Q: The target is 2-amino-4-hydroxy-6-hydroxymethyldihydropteridine pyrophosphokinase from Betaproteobacteria.

Target sequence: MRPLVPAWISIGANLGGAVSSVLHAIENLKSIADSSLIRASSLYQTQPIDAQGPAYINAAVLLHTHLIAPSLLQILLHQEIQAGRLRPYPNAPRVLDLDLIFFGDAHIQSHDLIVPHPRWSQRAFVMIPLQEIDCPFVDLSMLDSVAHQSIKKIPTQDPKTMSFL

Starting minibinder: MTFEEFQELLAKNIDSEEAYEKFKKEFANYMGESQAAPYFDENGKFKAEELYEDLEKEVGSSPKDLFELIFEKIKK

Predicted complex (target, then binder):
Amino acid sequence: MRPLVPAWISIGANLGGAVSSVLHAIENLKSIADSSLIRASSLYQTQPIDAQGPAYINAAVLLHTHLIAPSLLQILLHQEIQAGRLRPYPNAPRVLDLDLIFFGDAHIQSHDLIVPHPRWSQRAFVMIPLQEIDCPFVDLSMLDSVAHQSIKKIPTQDPKTMSFL
Amino acid sequence: MTFEEFQELLAKNIDSEEAYEKFKKEFANYMGESQAAPYFDENGKFKAEELYEDLEKEVGSSPKDLFELIFEKIKK
Repeated sequence: MRPLVPAWISIGANLGGAVSSVLHAIENLKSIADSSLIRASSLYQTQPIDAQGPAYINAAVLLHTHLIAPSLLQILLHQEIQAGRLRPYPNAPRVLDLDLIFFGDAHIQSHDLIVPHPRWSQRAFVMIPLQEIDCPFVDLSMLDSVAHQSIKKIPTQDPKTMSFL
Repeated sequence: MTFEEFQELLAKNIDSEEAYEKFKKEFANYMGESQAAPYFDENGKFKAEELYEDLEKEVGSSPKDLFELIFEKIKK
């Protein structure tokens, strides 16, 4: 009925075995109804913009989906809740962040959803994984503006990558 | 909301050719052009019943909420 739309999703975790959390999130994204996971980036270790927080593990994925953006967002929020059951105090770091960055050529501004994500172009941990998987909105020249942000690609399939629990 | 109520919402807010052109633009912005295109026939007529039925099946969607947001933008 509706054609497939490319949805670009940013993934981050910094607690409870952050590598395992990101890998499980990628697997769970494969199960989203009326959608197919098309590409997943490498994993990256990043420092938060506020240097006082713990390091993150980040990735990006491309989904092709028949869902409209609000429906996809609800699924992503549900998956974050399932992963984040261990939030023992206010302002505790989240176990998993799933952010919808782009949804085809849609421009959405509502209380619950802003697409494109308002700060996507200010963050290396968003842009570099997206550039790796050929996101058309991220041009190589844009990466100069975030070159000072700490980000390092983690080798895939490395046993050390799988053991960050 | 019923389909009849949805049709009344559309008729109330799309009351001119200018409003219809604005509606098409804002609907395409919200859905994305490729996802919006199937809901217009070859003459550019909006397929209201098809959209209503599709949205009623989707988790986390509401025809009322979506269209109130769109109509808020075209009334300005």

A: The structures and effects discussed here are a model's predictions, plausible but not verified by measurement.

Q: What does the first trial, E33K/E58A, do?

A: It is computed to be unfavorable. The binder loses acidic side chains in a loop and in helix 3, but neither version is placed reliably on the target, so contacts cannot explain why.

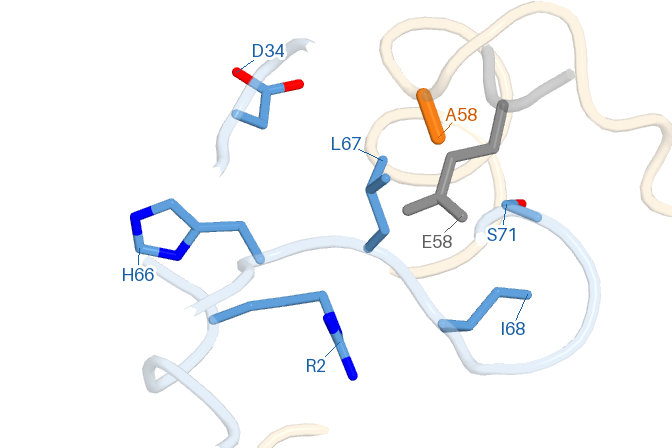
E58A near target R2, L67, I68 and S71, with the old side chain gray, the new one orange and target residues blue. Here and below, any dashes link polar atoms that lie close in one sampled model; a bond that most other predictions lack is treated as absent in the text.

Q: What about V59I?

A: This change is also computed to be unfavorable. It slightly enlarges a branched side chain in helix 3, and the binder's placement stays uncertain.

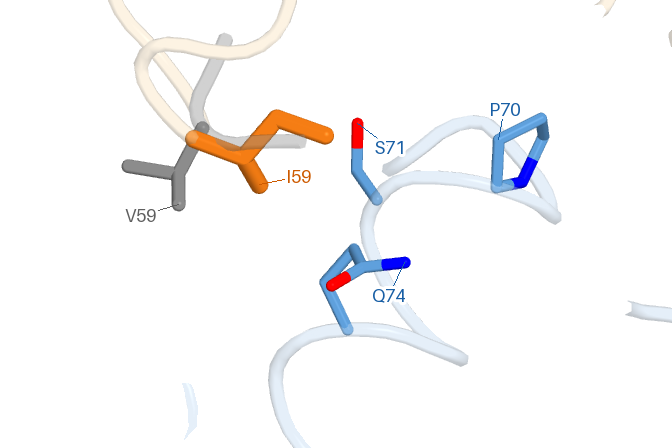
V59I with target P70, S71 and Q74.

Q: And E58R, next door?

A: The charge reversal is computed to be unfavorable. Both trials that remove E58 lose ground, hinting that the glutamate is useful, though there are no dependable contacts to show how.

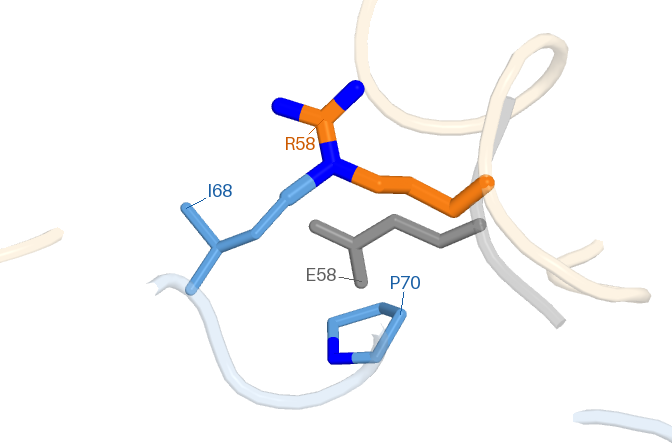
E58R with target I68 and P70, the old binder overlaid on the new pose.

Q: How does E50K/D54H fare?

A: The pair is computed to be unfavorable. It makes helix 3 less acidic, but without a trustworthy arrangement of the complex, the cause is unclear.

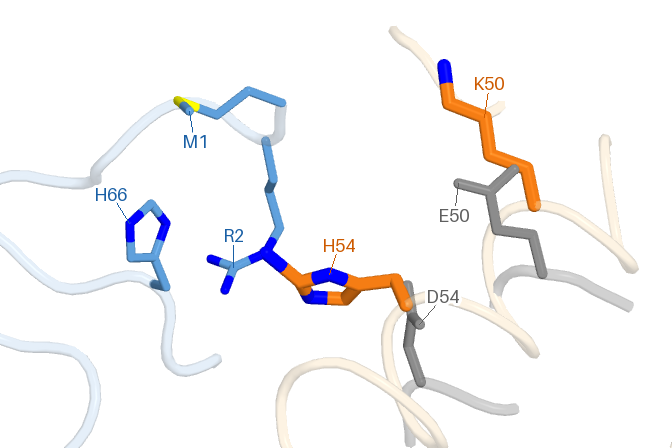
E50K/D54H with target M1, R2 and H66.

Q: What happens with K73D, in helix 4?

A: It is computed to be about neutral. The new aspartate rests against target S110, whereas the starting design has no settled position. That brings no clear gain, so the start remains the parent sequence.

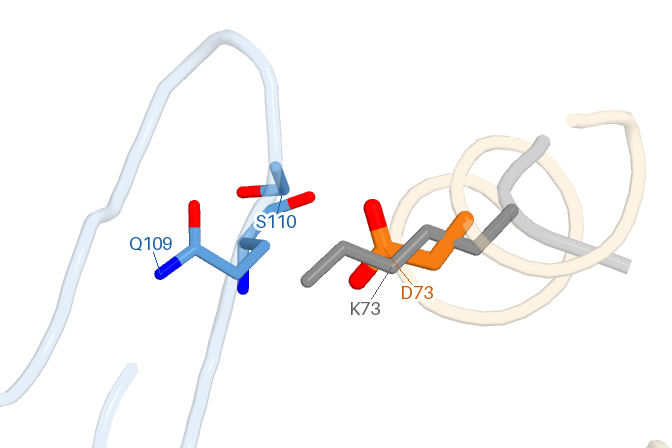
K73D with target Q109 and S110, the old binder overlaid on the new pose.

Q: And E33M/V59L?

A: This pair is computed to be favorable and gives the new parent sequence. The binder now has a defined position, with its loop residue M33 against target P3 and its helix 3 residue L59 against target S71. Methionine plausibly suits the nonpolar proline ring better than glutamate, and leucine reaches farther than valine. Since they arrive together, neither can take the credit alone.

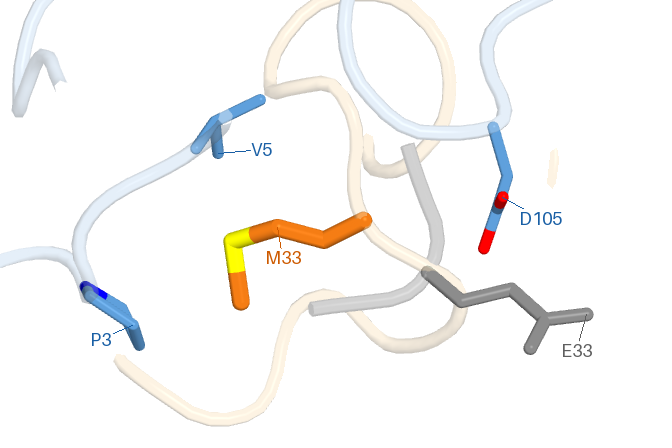
E33M with target P3, V5 and D105.

Q: What does M31T/A36P do to that design?

A: It is computed to be strongly unfavorable. Binder M31, in helix 2, lies against target R2 and I68, while A36 in the loop has no consistent partner. The variant cannot be placed reliably. Threonine may be too short to fill in for methionine, and proline may constrain the loop, but this trial cannot separate them.

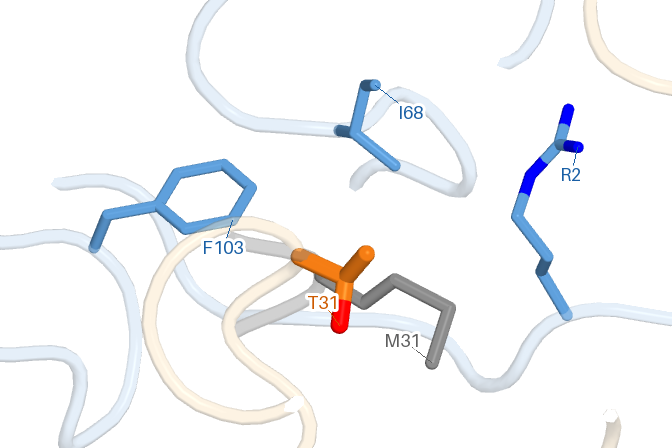
M31T with target R2, I68 and F103.

Q: How about Y30Q/E58R?

A: These changes are computed to be strongly unfavorable too, and the placement becomes uncertain. In the parent sequence, binder Y30 nestles against target P70 and I108 and makes a backbone-to-backbone hydrogen bond with target A69. Binder E58 forms a salt bridge with target R2, touches target L67 and S71, and hydrogen-bonds to S71 and the backbone of target I68.

Glutamine could keep the backbone bond, but it lacks a ring to cover the nonpolar patch. Arginine would put a positive charge beside target R2. Either could contribute.

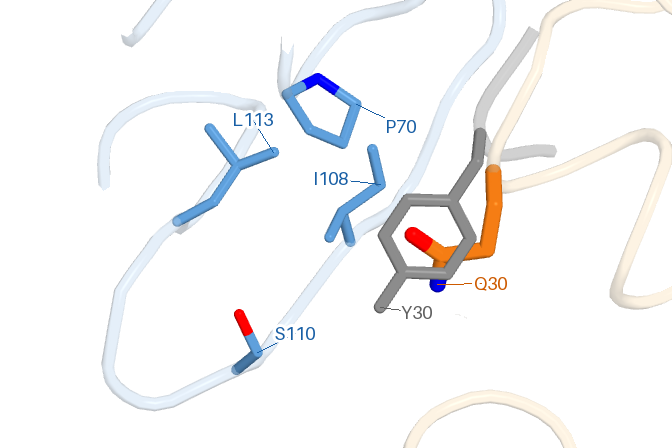
Y30Q with target P70, I108, S110 and L113, the variant overlaid on the earlier pose.

Q: What comes of E8I/A48S?

A: The combination is computed to be unfavorable. Neither binder residue, in helices 1 and 3 respectively, keeps contact with the target, yet the variant loses its defined position. The contacts do not account for this.

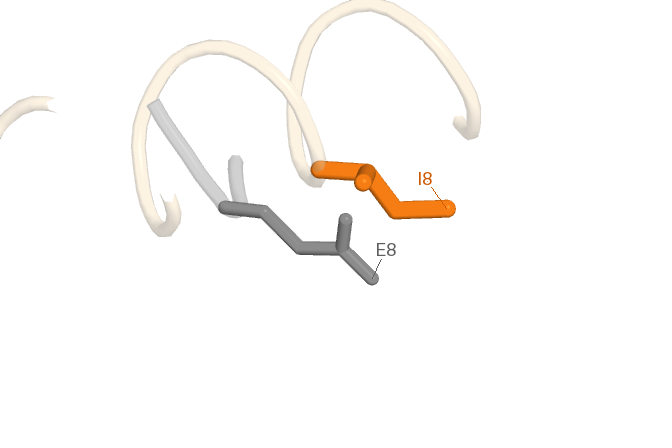
E8I, with no target residue close enough to draw.

Q: And E58R/L59A?

A: That is computed to be unfavorable by a wide margin, leaving no dependable placement. It removes the glutamate that pairs with target R2 and trims the leucine that meets target S71. Charge repulsion and lost packing are both plausible causes, and every trial replacing E58 has fared poorly.

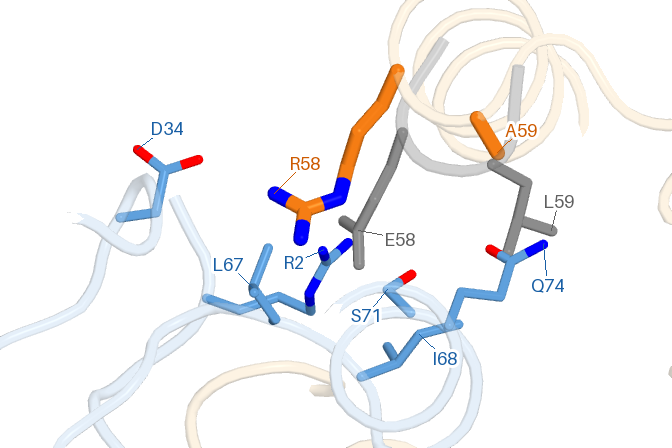
E58R/L59A with target R2, L67, I68 and S71, the variant overlaid on the earlier pose.

Q: What does M31T do alone?

A: On its own it is computed to be unfavorable, though less so than with A36P. The placement again becomes unreliable. This isolates binder position 31 and suggests that long, flexible methionine fits against target R2 and I68 better than short, polar threonine.

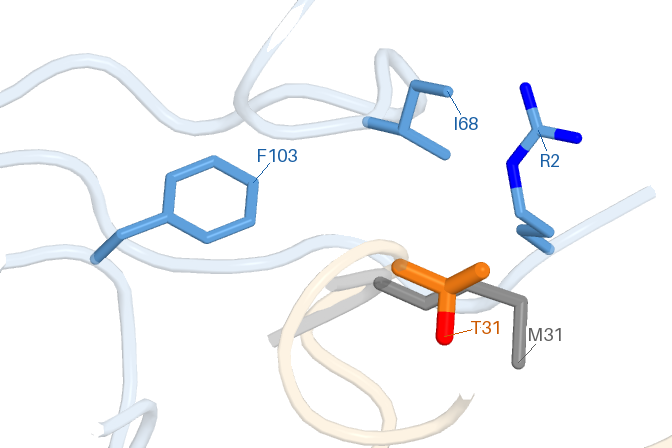
M31T with target R2, I68 and F103.

Q: What about M33E/D65S?

A: The result is computed to be unfavorable, with no clear position for the binder. M33 gives way to a charged side chain where it touched target P3, while binder D65, in helix 4, has no lasting contact to lose. That fits a nonpolar preference at position 33, although D65S may contribute.

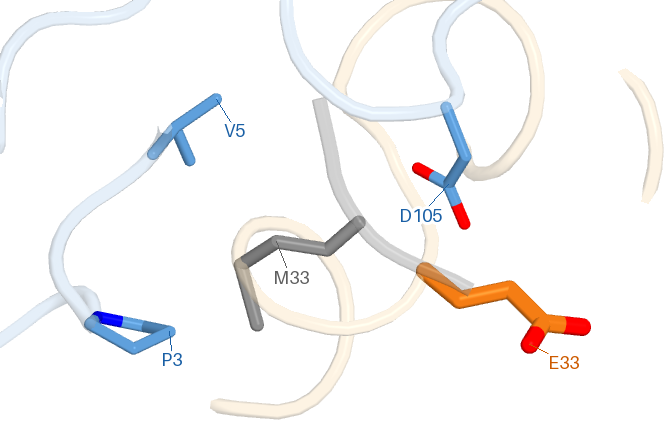
M33E with target P3, V5 and D105.

Q: How does L55F/K73P turn out?

A: It is computed to be unfavorable. Binder L55 sits against target I68, and binder K73 only grazes target Q109. Phenylalanine may crowd the isoleucine and proline may disrupt helix 4, but the variant's placement is too uncertain to tell.

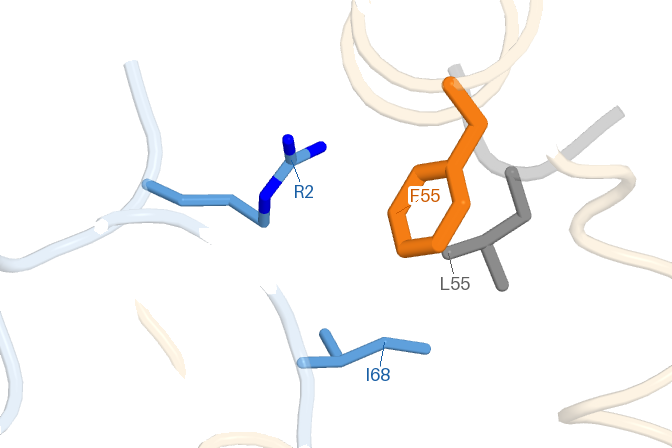
L55F with target R2 and I68.

Q: And Y39W/L59F?

A: Enlarging both is computed to be unfavorable, and the complex becomes poorly defined. Binder Y39, in the loop, leans on target R2 and hydrogen-bonds to it, while binder L59 meets target S71. Tryptophan lacks tyrosine's hydroxyl, and phenylalanine may be too bulky beside the serine, so either could be responsible.

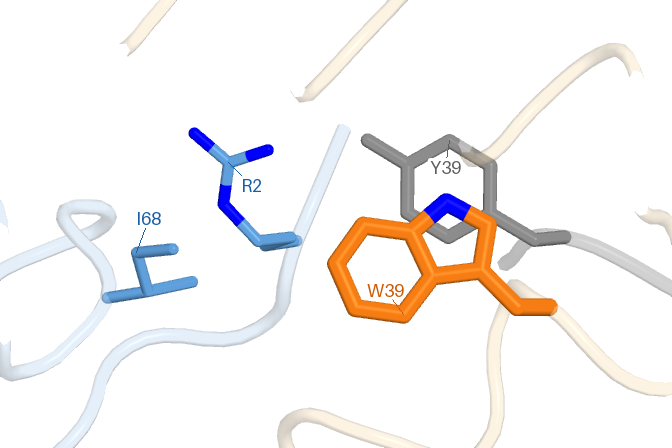
Y39W with target R2 and I68.

Q: What is the effect of F27I, in helix 2?

A: This change is computed to be strongly favorable and joins the parent sequence. Neither phenylalanine nor isoleucine holds a steady contact with the target, so direct contacts do not explain the gain. One possibility is that isoleucine alters the binder's internal packing and helps position Y30 and M31 on the same helix.

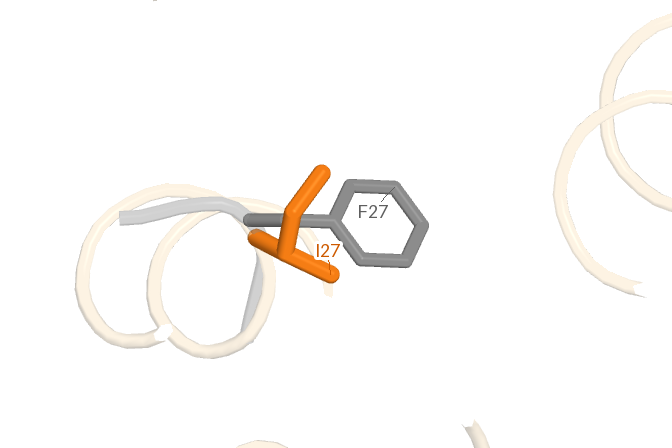
F27I, with no target residue close enough to draw.

Q: And A36P/L69E?

A: Together they are computed to be favorable, and both are kept. Binder L69, in helix 4, only brushes target S110. E69 rests against that serine and hydrogen-bonds to it and to the backbone of target H111. Elsewhere, binder K73 gains a hydrogen bond to the backbone of target Q109, while binder Y30 loses contact with target L113.

Glutamate appears to suit this polar target loop, but its effect is not isolated. Position 36 has no persistent contact before or after, and A36P also appeared in a strongly unfavorable pair, so its effect may depend on context.

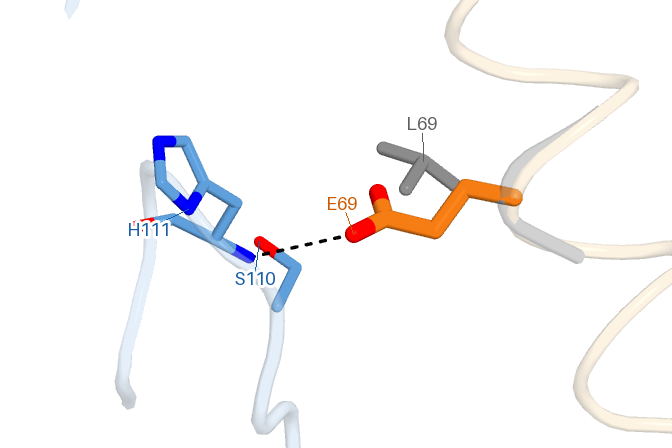
L69E with target S110 and H111.

Q: Which design is best overall?

A: The one carrying F27I/E33M/A36P/V59L/L69E. It is computed to be far more favorable than the start, with a confidently predicted interface.

Final sequence: MTFEEFQELLAKNIDSEEAYEKFKKEIANYMGMSQPAPYFDENGKFKAEELYEDLEKELGSSPKDLFEEIFEKIKK

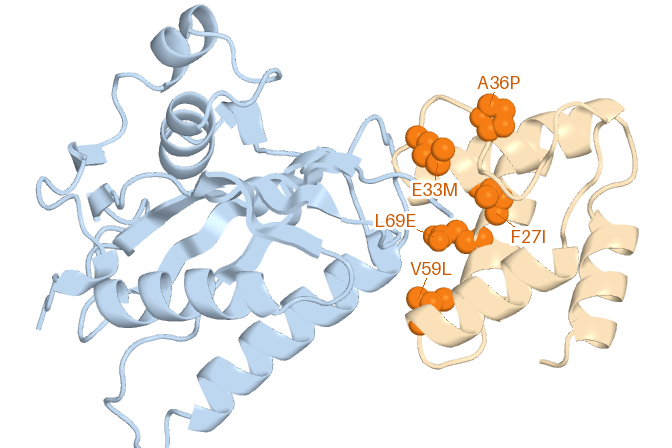
The final complex, with the target pale blue, the binder pale orange and side chains that differ from the start as orange spheres.

Q: What does this target want from a binder?

A: The predictions favor nonpolar packing around target I68, P70 and I108, supplied by aromatic Y30, flexible M31 and aliphatic L55 on the binder. They also favor surrounding target R2 with acidic E58, hydrogen-bonding Y39 and packing from M31 and P38. Binder M33 and L59, favorable as a pair, cover target P3 and S71.

Hydrogen bonds complete the modelled interface. Binder N29 and G32 engage the backbone of target H107 and D105, while binder E69 and K73 offer polar partners to the target loop from Q109 to H111. Away from direct contact, isoleucine is preferred to phenylalanine at binder position 27.

The predictions argue against arginine at binder position 58 and threonine at 31. With less certainty, because the changes come in pairs, they also discourage losing the ring at 30, a charge at 33, larger aromatics at 39, 55 or 59, alanine at 59 and proline within helix 4.